# Mutational analysis of a nanobody against a cupin domain protein

The target was a cupin type-2 domain-containing protein from Bacteria candidate phyla.

Target sequence: MYAKKFEDTKFEEQFGNEYNILLPKEMTESLQLALVKVKRGSLTPKHTHEDEEQAYIILKGSGIVRLNDEEEKVGEGMIVYIPRETEHEIKNTGEDELTYIYVANWPSAQ

Starting nanobody, numbered sequentially along the chain: QVQLVESGGGLVQAGGSLRLSCAASGLTFSDYIMGWFRQAPGKEREFVAAIDDDGDTGYADSVKGRFTISRDNSKNTQYLQMNSLKPEDTAVYYCAALRPTSSGILFKYDYWGQGTQVTVSS

In silico complex, binder last:
Amino acid sequence: MYAKKFEDTKFEEQFGNEYNILLPKEMTESLQLALVKVKRGSLTPKHTHEDEEQAYIILKGSGIVRLNDEEEKVGEGMIVYIPRETEHEIKNTGEDELTYIYVANWPSAQ
Amino acid sequence: QVQLVESGGGLVQAGGSLRLSCAASGLTFSDYIMGWFRQAPGKEREFVAAIDDDGDTGYADSVKGRFTISRDNSKNTQYLQMNSLKPEDTAVYYCAALRPTSSGILFKYDYWGQGTQVTVSS
């Protein structure tokens, strides 16, 4: 059985942002989960996933999500669905740290 | 063949400044996020700063407010301006390049430079 507190998961840092890998790919058939904390004004790369669909679950703070040419303000309690092959980015535009859960399904990852 | 070549390292007194440069060849520079990492003796390599093709930046907490990353796409070069240097900034500084394409949460840098030594004396 895999059951862990957030603080007991693998910690990573990229671009000055914090990542806890809640559910690593190597333990699953097709799922990945992470807790992501984005600092005010911090770099969050825009990118496209060919084989992943994703969702963001916003836990704290506020920001902007862009999917291709569409843009939406997001905040606490909102979800964002990201289809495969969709260029996307999320930016912290608020005063506080932006915290969200990243969920991905990658059924072609072998 | 991709090459990243760092320059501008050296010895400087605490409180001083240095500007590092990283010249890139063999890649389409505008496709890459450019970054700086550093590694002090006996420690793991750590993130310092990064800049994307739109000019958005990210910094490690330990350098925020003192270091400034920039890029000049016409020269295929990125820069790290390091002000208010401290002895704990002593390290080999590495240039890195990342094409932001991936499966998963974390990005992996595609190319690394050979490093330039920065030594800050008290």

All structures, and all gains or losses in binding, were computed rather than measured.

## Round 1: G58R/I105L

G58R/I105L was predicted to bind far more weakly than the starting design, which remained the incumbent. Binder G58 in CDR2 had only grazed target F15 and L43, while I105 in CDR3 had packed against target Y19, I21, Q32, A34 and Y102. The variant could not be placed reliably. A charged arginine may suit the hydrophobic patch poorly, but its effect was not isolated.

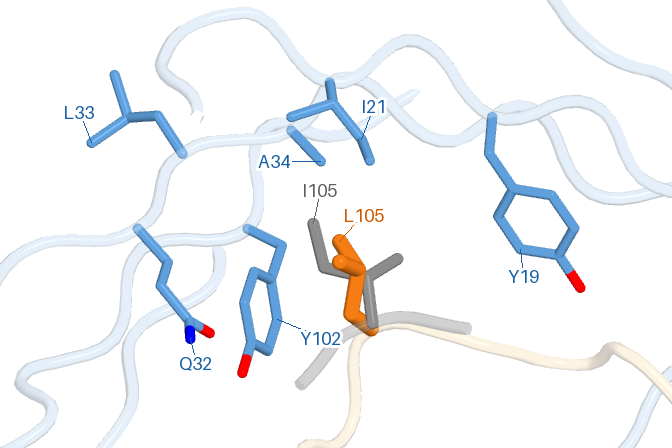
I105L beside target Y19, I21 and Y102, with the old side chain in gray, the new one in orange and target residues in blue. The close-ups each come from a single predicted structure, whose polar contacts are dashed; the text goes by what most predictions agree on, which may be fewer bonds.

## Round 2: L98A/G104S/I105P

L98A/G104S/I105P was predicted to be neutral and was not retained. In CDR3, A98 lost the packing on target F15, S104 lost the backbone hydrogen bond to target E52, and P105 packed only on target Y102. Binder S103 also lost its bond to target E52. The contacts did not explain why these losses were tolerated.

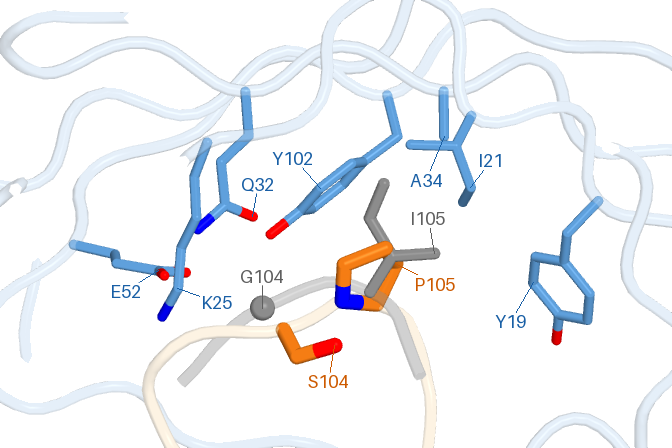
I105P and G104S near target Y19, Q32, E52 and Y102.

## Round 3: G58W/F107M

With G58W/F107M, the modelled interface improved, and this variant became the incumbent. Where glycine had offered little, W58 packed against target F15, L43 and P45 and hydrogen-bonded to the L43 backbone. Binder M107 kept the backbone bond to target Q14 and the packing on P45 and H47, but not F15. Binder D56 lost its salt bridge to target K91 and approached the like-charged E89. Covering hydrophobic surface with tryptophan plausibly outweighed these costs, although neither mutation was tested alone.

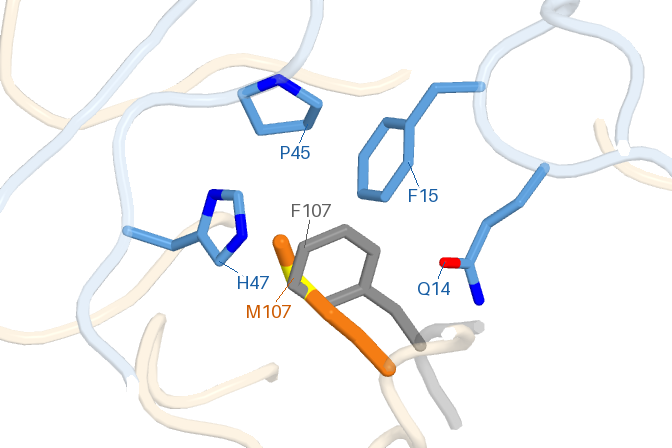
F107M among target Q14, F15, P45 and H47.

## Round 4: I105D

I105D left predicted binding essentially unchanged, and the incumbent was kept. Isoleucine had packed on target Y19, Q32, A34 and Y102. Aspartate kept the Y102 packing and hydrogen-bonded to target H47, H49, Q54 and Y56, while binder S102 and S103 lost bonds. New polar contacts apparently offset the losses, suggesting a pocket with both polar and hydrophobic walls.

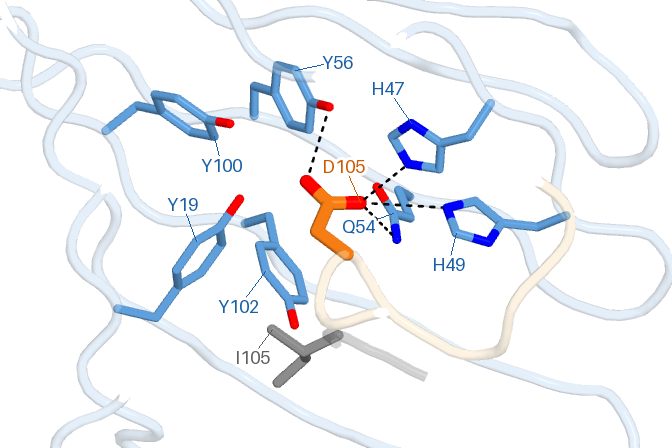
I105D with target H47, H49, Q54, Y56 and Y102.

## Round 5: D56K/L106E/Y109V

D56K/L106E/Y109V was predicted to be strongly deleterious and was discarded. In the incumbent, D56 had rested on target L43, L106 had packed on target E12, Q14 and Y19, and Y109 had skimmed target F15. No dependable binding mode emerged for the variant. Replacing leucine with an acid beside target E12 was one possible cause.

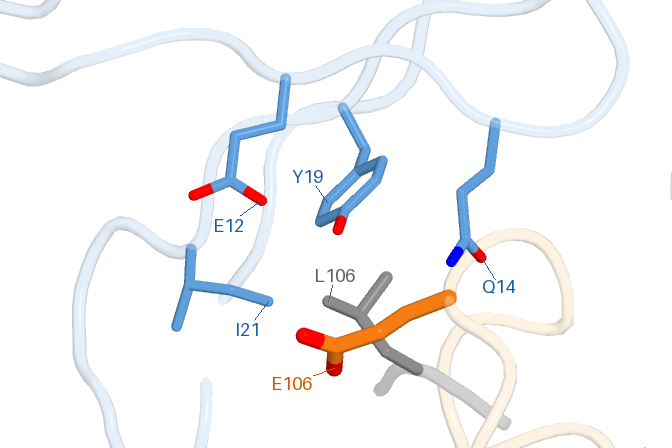
L106E near target E12, Q14, Y19 and I21.

## Round 6: I105V/L106V/Y109A

I105V/L106V/Y109A was expected to reduce affinity, so the incumbent stood. Binder V105 no longer packed on target Q32 and A34, V106 lost target E12 and Q14, and A109 made no stable contact. The pose shifted, and binder P100 and S102 lost their backbone bonds with target T48. Together, the shorter side chains may have underfilled the site.

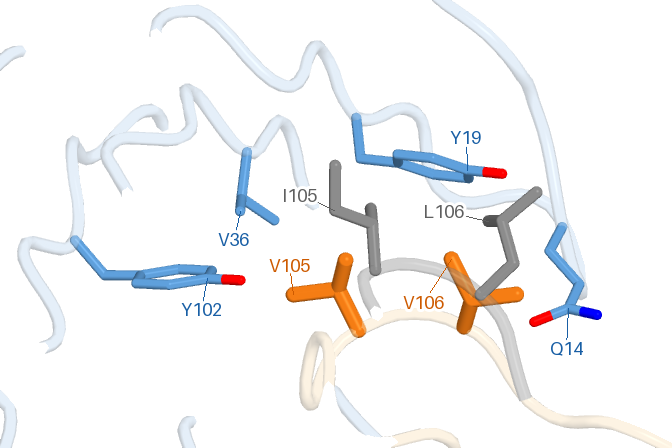
I105V and L106V near target Q14, Y19 and Y102, with the old binder superposed on the new pose.

## Round 7: G104V

G104V was predicted to bind more weakly and was not adopted. Glycine had made a backbone hydrogen bond to target E52, whereas valine packed on target P45 and H47. Neighbouring binder residues S102 and S103 lost bonds to target T48, H49 and K25. The branched side chain probably displaced the loop, costing more than its packing returned.

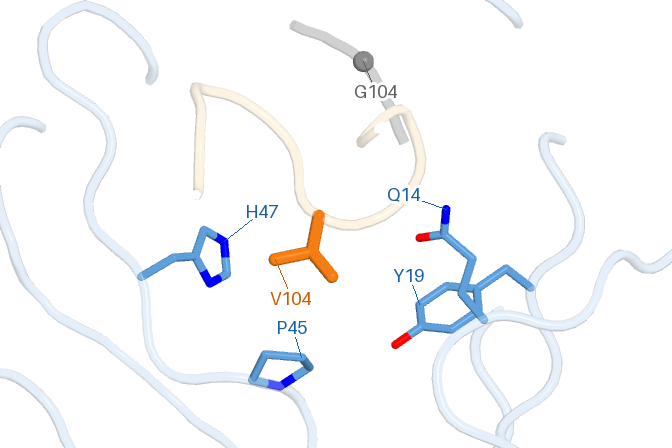
G104V near target P45 and H47, with the old binder superposed on the new pose.

## Round 8: I33M/L98I/P100D

After I33M/L98I/P100D, the modelled interface deteriorated, and the incumbent was retained. Binder M33 in CDR1 and I98 still packed on target F15. D100 still packed on target H47, but replaced proline's backbone pairing with target T48 by a side-chain bond. Binder S102 and S103 again lost hydrogen bonds, which may have outweighed a new salt bridge between binder D53 and target K46.

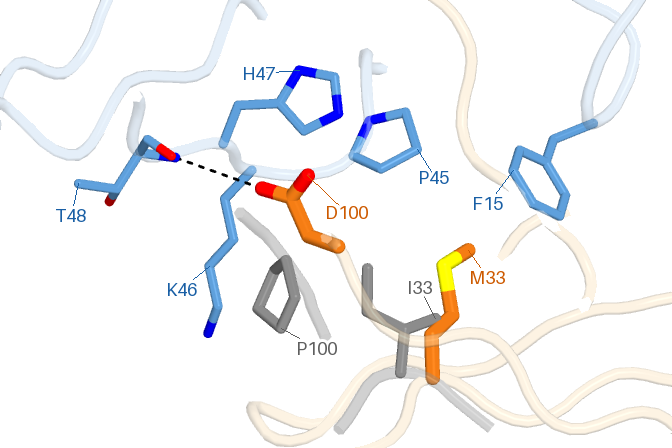
P100D and I33M with target F15, P45, H47 and T48.

## Round 9: T101R

T101R was predicted to bind more tightly and was carried forward. Threonine had only brushed target T48 and E50. Arginine packed against target E50 and formed salt bridges with E50 and E85, with no contact changes elsewhere. Its length and positive charge most likely let it engage an acidic patch that threonine had left largely unused.

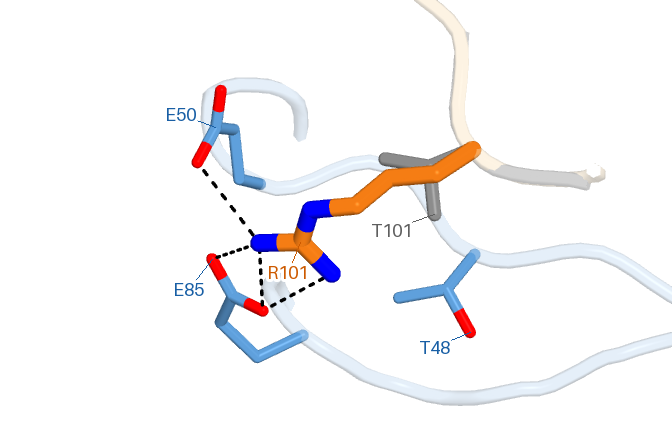
T101R beside target T48, E50 and E85.

## Round 10: W58E/P100D

W58E/P100D greatly reduced predicted binding and was rejected. Binder W58 had covered target F15, L43 and P45, and P100 had packed on target H47 and paired with the T48 backbone. The variant had no trustworthy pose. Glutamate is probably a poor cover for hydrophobic surface, but P100D, also present in round 8, may have contributed.

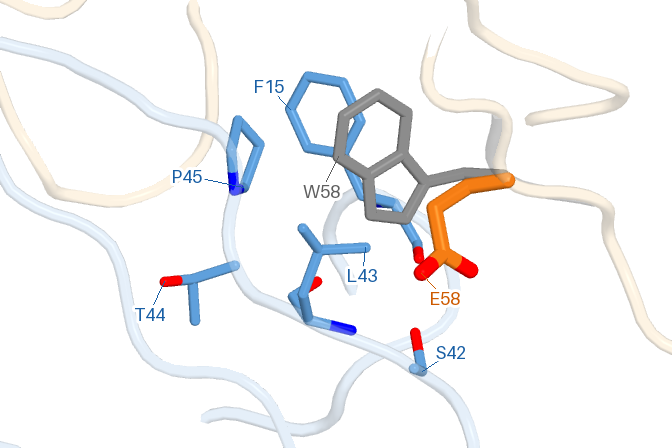
W58E near target F15, L43 and P45, with the variant superposed on the earlier design's pose.

## Round 11: D56E/G104T/Y109F

D56E/G104T/Y109F was predicted to be deleterious, leaving the incumbent in place. Binder E56 kept the contact with target L43, and F109 gained packing on target F15. However, T104 lacked glycine's backbone bond to target E52, and the flanking S103 and I105 lost bonds to target K25 and Q32. The losses clustered around binder position 104, suggesting a disturbed loop.

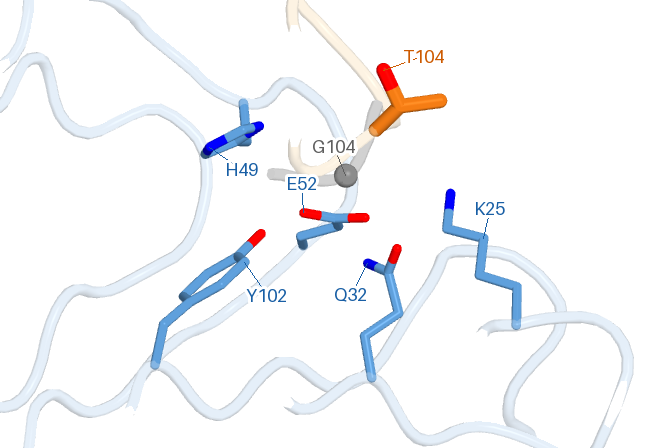
G104T among target K25, Q32, H49 and E52.

## Round 12: D56Q/S102I/L106I

D56Q/S102I/L106I was expected to enhance affinity and became the incumbent. Binder Q56 still packed on target L43 but no longer placed a negative charge near target E89. I102 added packing on target H47 and H49, and its backbone paired with target E50 as well as T48. I106 kept target E12 and I21 but lost Q14, while binder M107 gained packing on target F15. Both reduced repulsion and added packing may have helped, but their shares could not be separated.

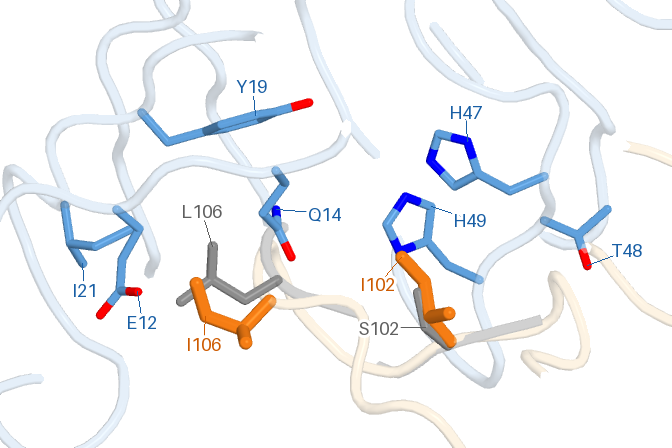
S102I and L106I with target E12, I21, H47, T48 and H49.

## Round 13: R101Q/I102T/I105Y

With R101Q/I102T/I105Y, the modelled interface deteriorated sharply, and the variant was dropped. Binder Q101 hydrogen-bonded to target E50 but lost the salt bridge with target E85. T102 kept its backbone pairing with target T48 but no longer packed on the neighbouring histidines. Y105 retained packing on target Y19 and Y102 but not Q32 or A34. The combined loss of charge pairing and nonpolar contact was a likely explanation.

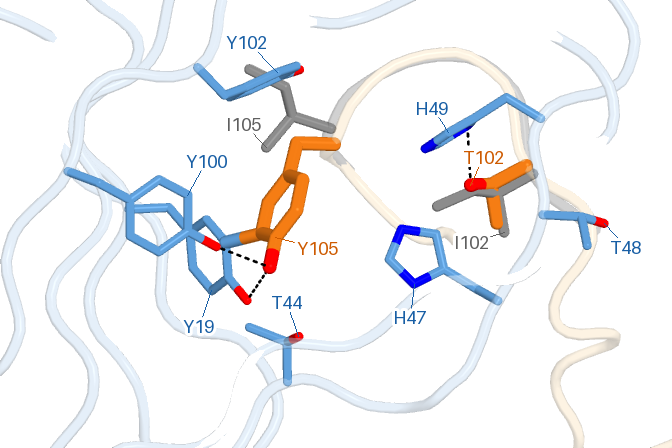
I105Y and I102T near target Y19, H47, H49 and Y102.

## Round 14: G104T

G104T alone reduced predicted binding and was not kept. Glycine's backbone had hydrogen-bonded to target H49 and E52, which threonine touched only marginally. Binder R101 and I105 also lost bonds to target E50 and Q32, despite some gains elsewhere in the loop. As with valine, a branched side chain appeared to hinder the backbone arrangement that glycine allowed.

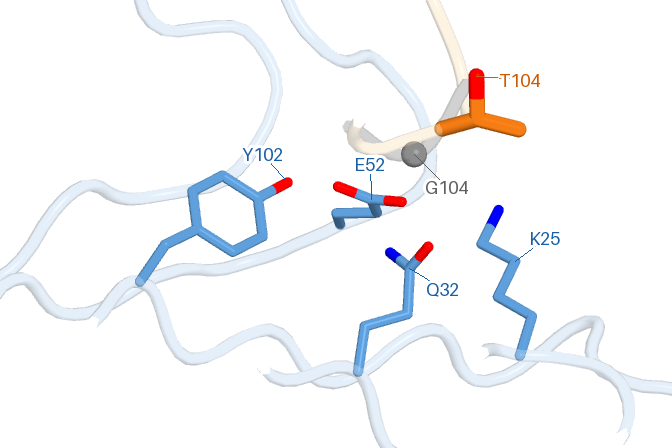
G104T beside target K25, Q32, E52 and Y102.

## Round 15: I33A/Q56E/Y109L

I33A/Q56E/Y109L was predicted to bind far more weakly, and the incumbent stood. Binder I33 had packed on target F15, Q56 had packed on target L43, and Y109 had made only glancing contact. The variant's placement was too uncertain to assign contacts. Less cover for target F15 and a renewed negative charge near target E89 were both possible causes.

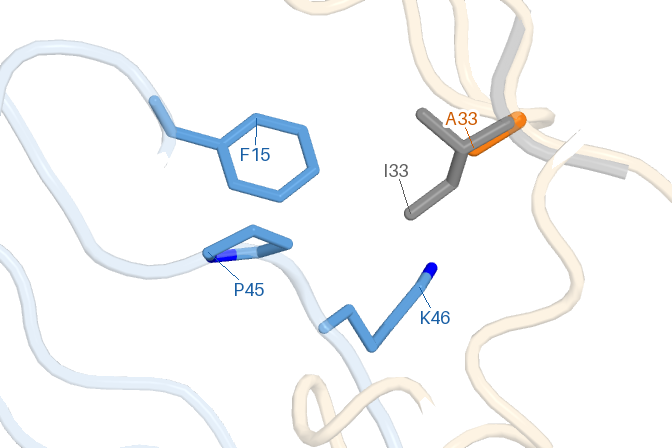
I33A near target F15, P45 and K46, with the variant superposed on the earlier design's pose.

## Round 16: W58G/G104S/M107F

W58G/G104S/M107F was expected to reduce affinity substantially and was set aside. Binder G58 lost tryptophan's packing and its bond to target L43, and S104 lost the backbone bonds to target H49 and E52. F107 kept methionine's contacts except that with target F15. The result was consistent with an important role for W58, although reversal of round 3 was confounded by G104S.

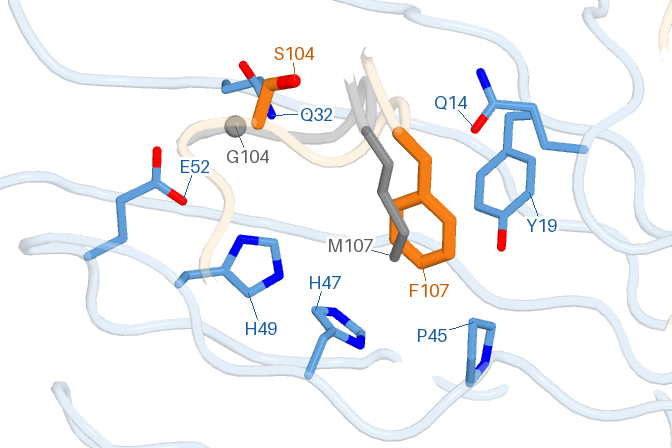
M107F and G104S with target Q14, P45, H47, H49 and E52.

## Round 17: R101S/G104S

For R101S/G104S, predicted binding was greatly reduced, and neither mutation was retained. Binder S101 lost arginine's contacts with target E50 and E85, while S104 lost the bonds to target H49 and E52. Binder I102 also lost its backbone pairing with target E50. Since G104S had been tolerated in round 2, losing arginine may have mattered more, though the surrounding sequence differed.

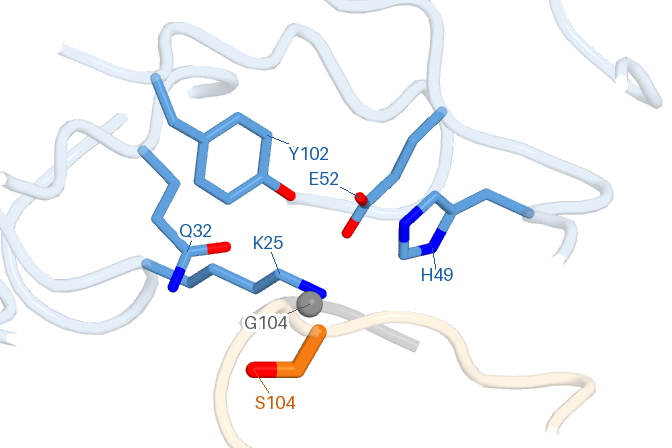
G104S among target K25, Q32, H49 and E52.

## Round 18: R101K/S103T/G104W

R101K/S103T/G104W was predicted to be deleterious and did not replace the incumbent. Despite its positive charge, binder K101 did not engage target E50 or E85. T103 lost the bond to target K25, and W104 exchanged glycine's backbone bonds for packing on target W106. Charge alone may be insufficient at binder position 101, although the bulky tryptophan could also have moved the loop.

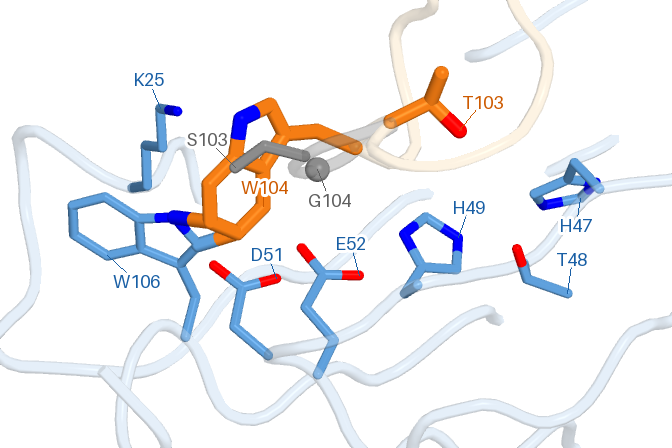
G104W and S103T near target K25, H49, E52 and W106.

## Final design and target preferences

The best design was the incumbent from round 12, carrying D56Q/G58W/T101R/S102I/L106I/F107M. It was predicted to bind far more tightly than the starting nanobody, with a confidently modelled interface.

Final sequence: QVQLVESGGGLVQAGGSLRLSCAASGLTFSDYIMGWFRQAPGKEREFVAAIDDDGQTWYADSVKGRFTISRDNSKNTQYLQMNSLKPEDTAVYYCAALRPRISGIIMKYDYWGQGTQVTVSS

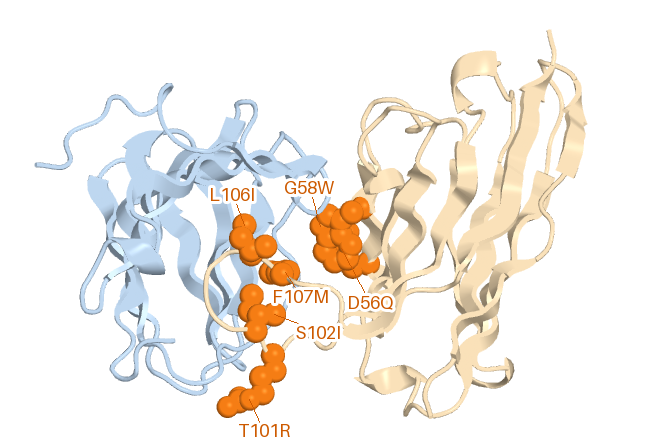
The final complex, with the target in pale blue, the binder in pale orange and side chains that differ from the start as orange spheres.

The predictions favored hydrophobic cover for target F15, L43 and P45. Binder W58 spanned this patch, with I33, F47, A50, L98 and M107 also packing on F15. Neutral glutamine appeared to suit binder position 56, near target E89, while binder D54 and D61, which were never varied, formed salt bridges with target K46 and K39.

In CDR3, the predictions favored a backbone running along target T48 to E52, with proline at binder position 100, a nonpolar isoleucine at 102 and glycine at 104. Arginine at 101, facing target E50 and E85, gave the only gain traced to a single mutation. Leucine or isoleucine suited position 106. Position 105 retained isoleucine but accepted aspartate, as well as proline in one combination.

The clearest change to avoid was a branched side chain at binder position 104, where valine and threonine each reduced predicted binding on their own. Less directly, the combined mutations argued against charge at 58, acids at 100 or 106, replacement of R101, and smaller side chains at 33 or at 105 and 106 together. Overall, the predictions favored added packing and charge pairing that left the CDR3 backbone hydrogen-bonded to the target.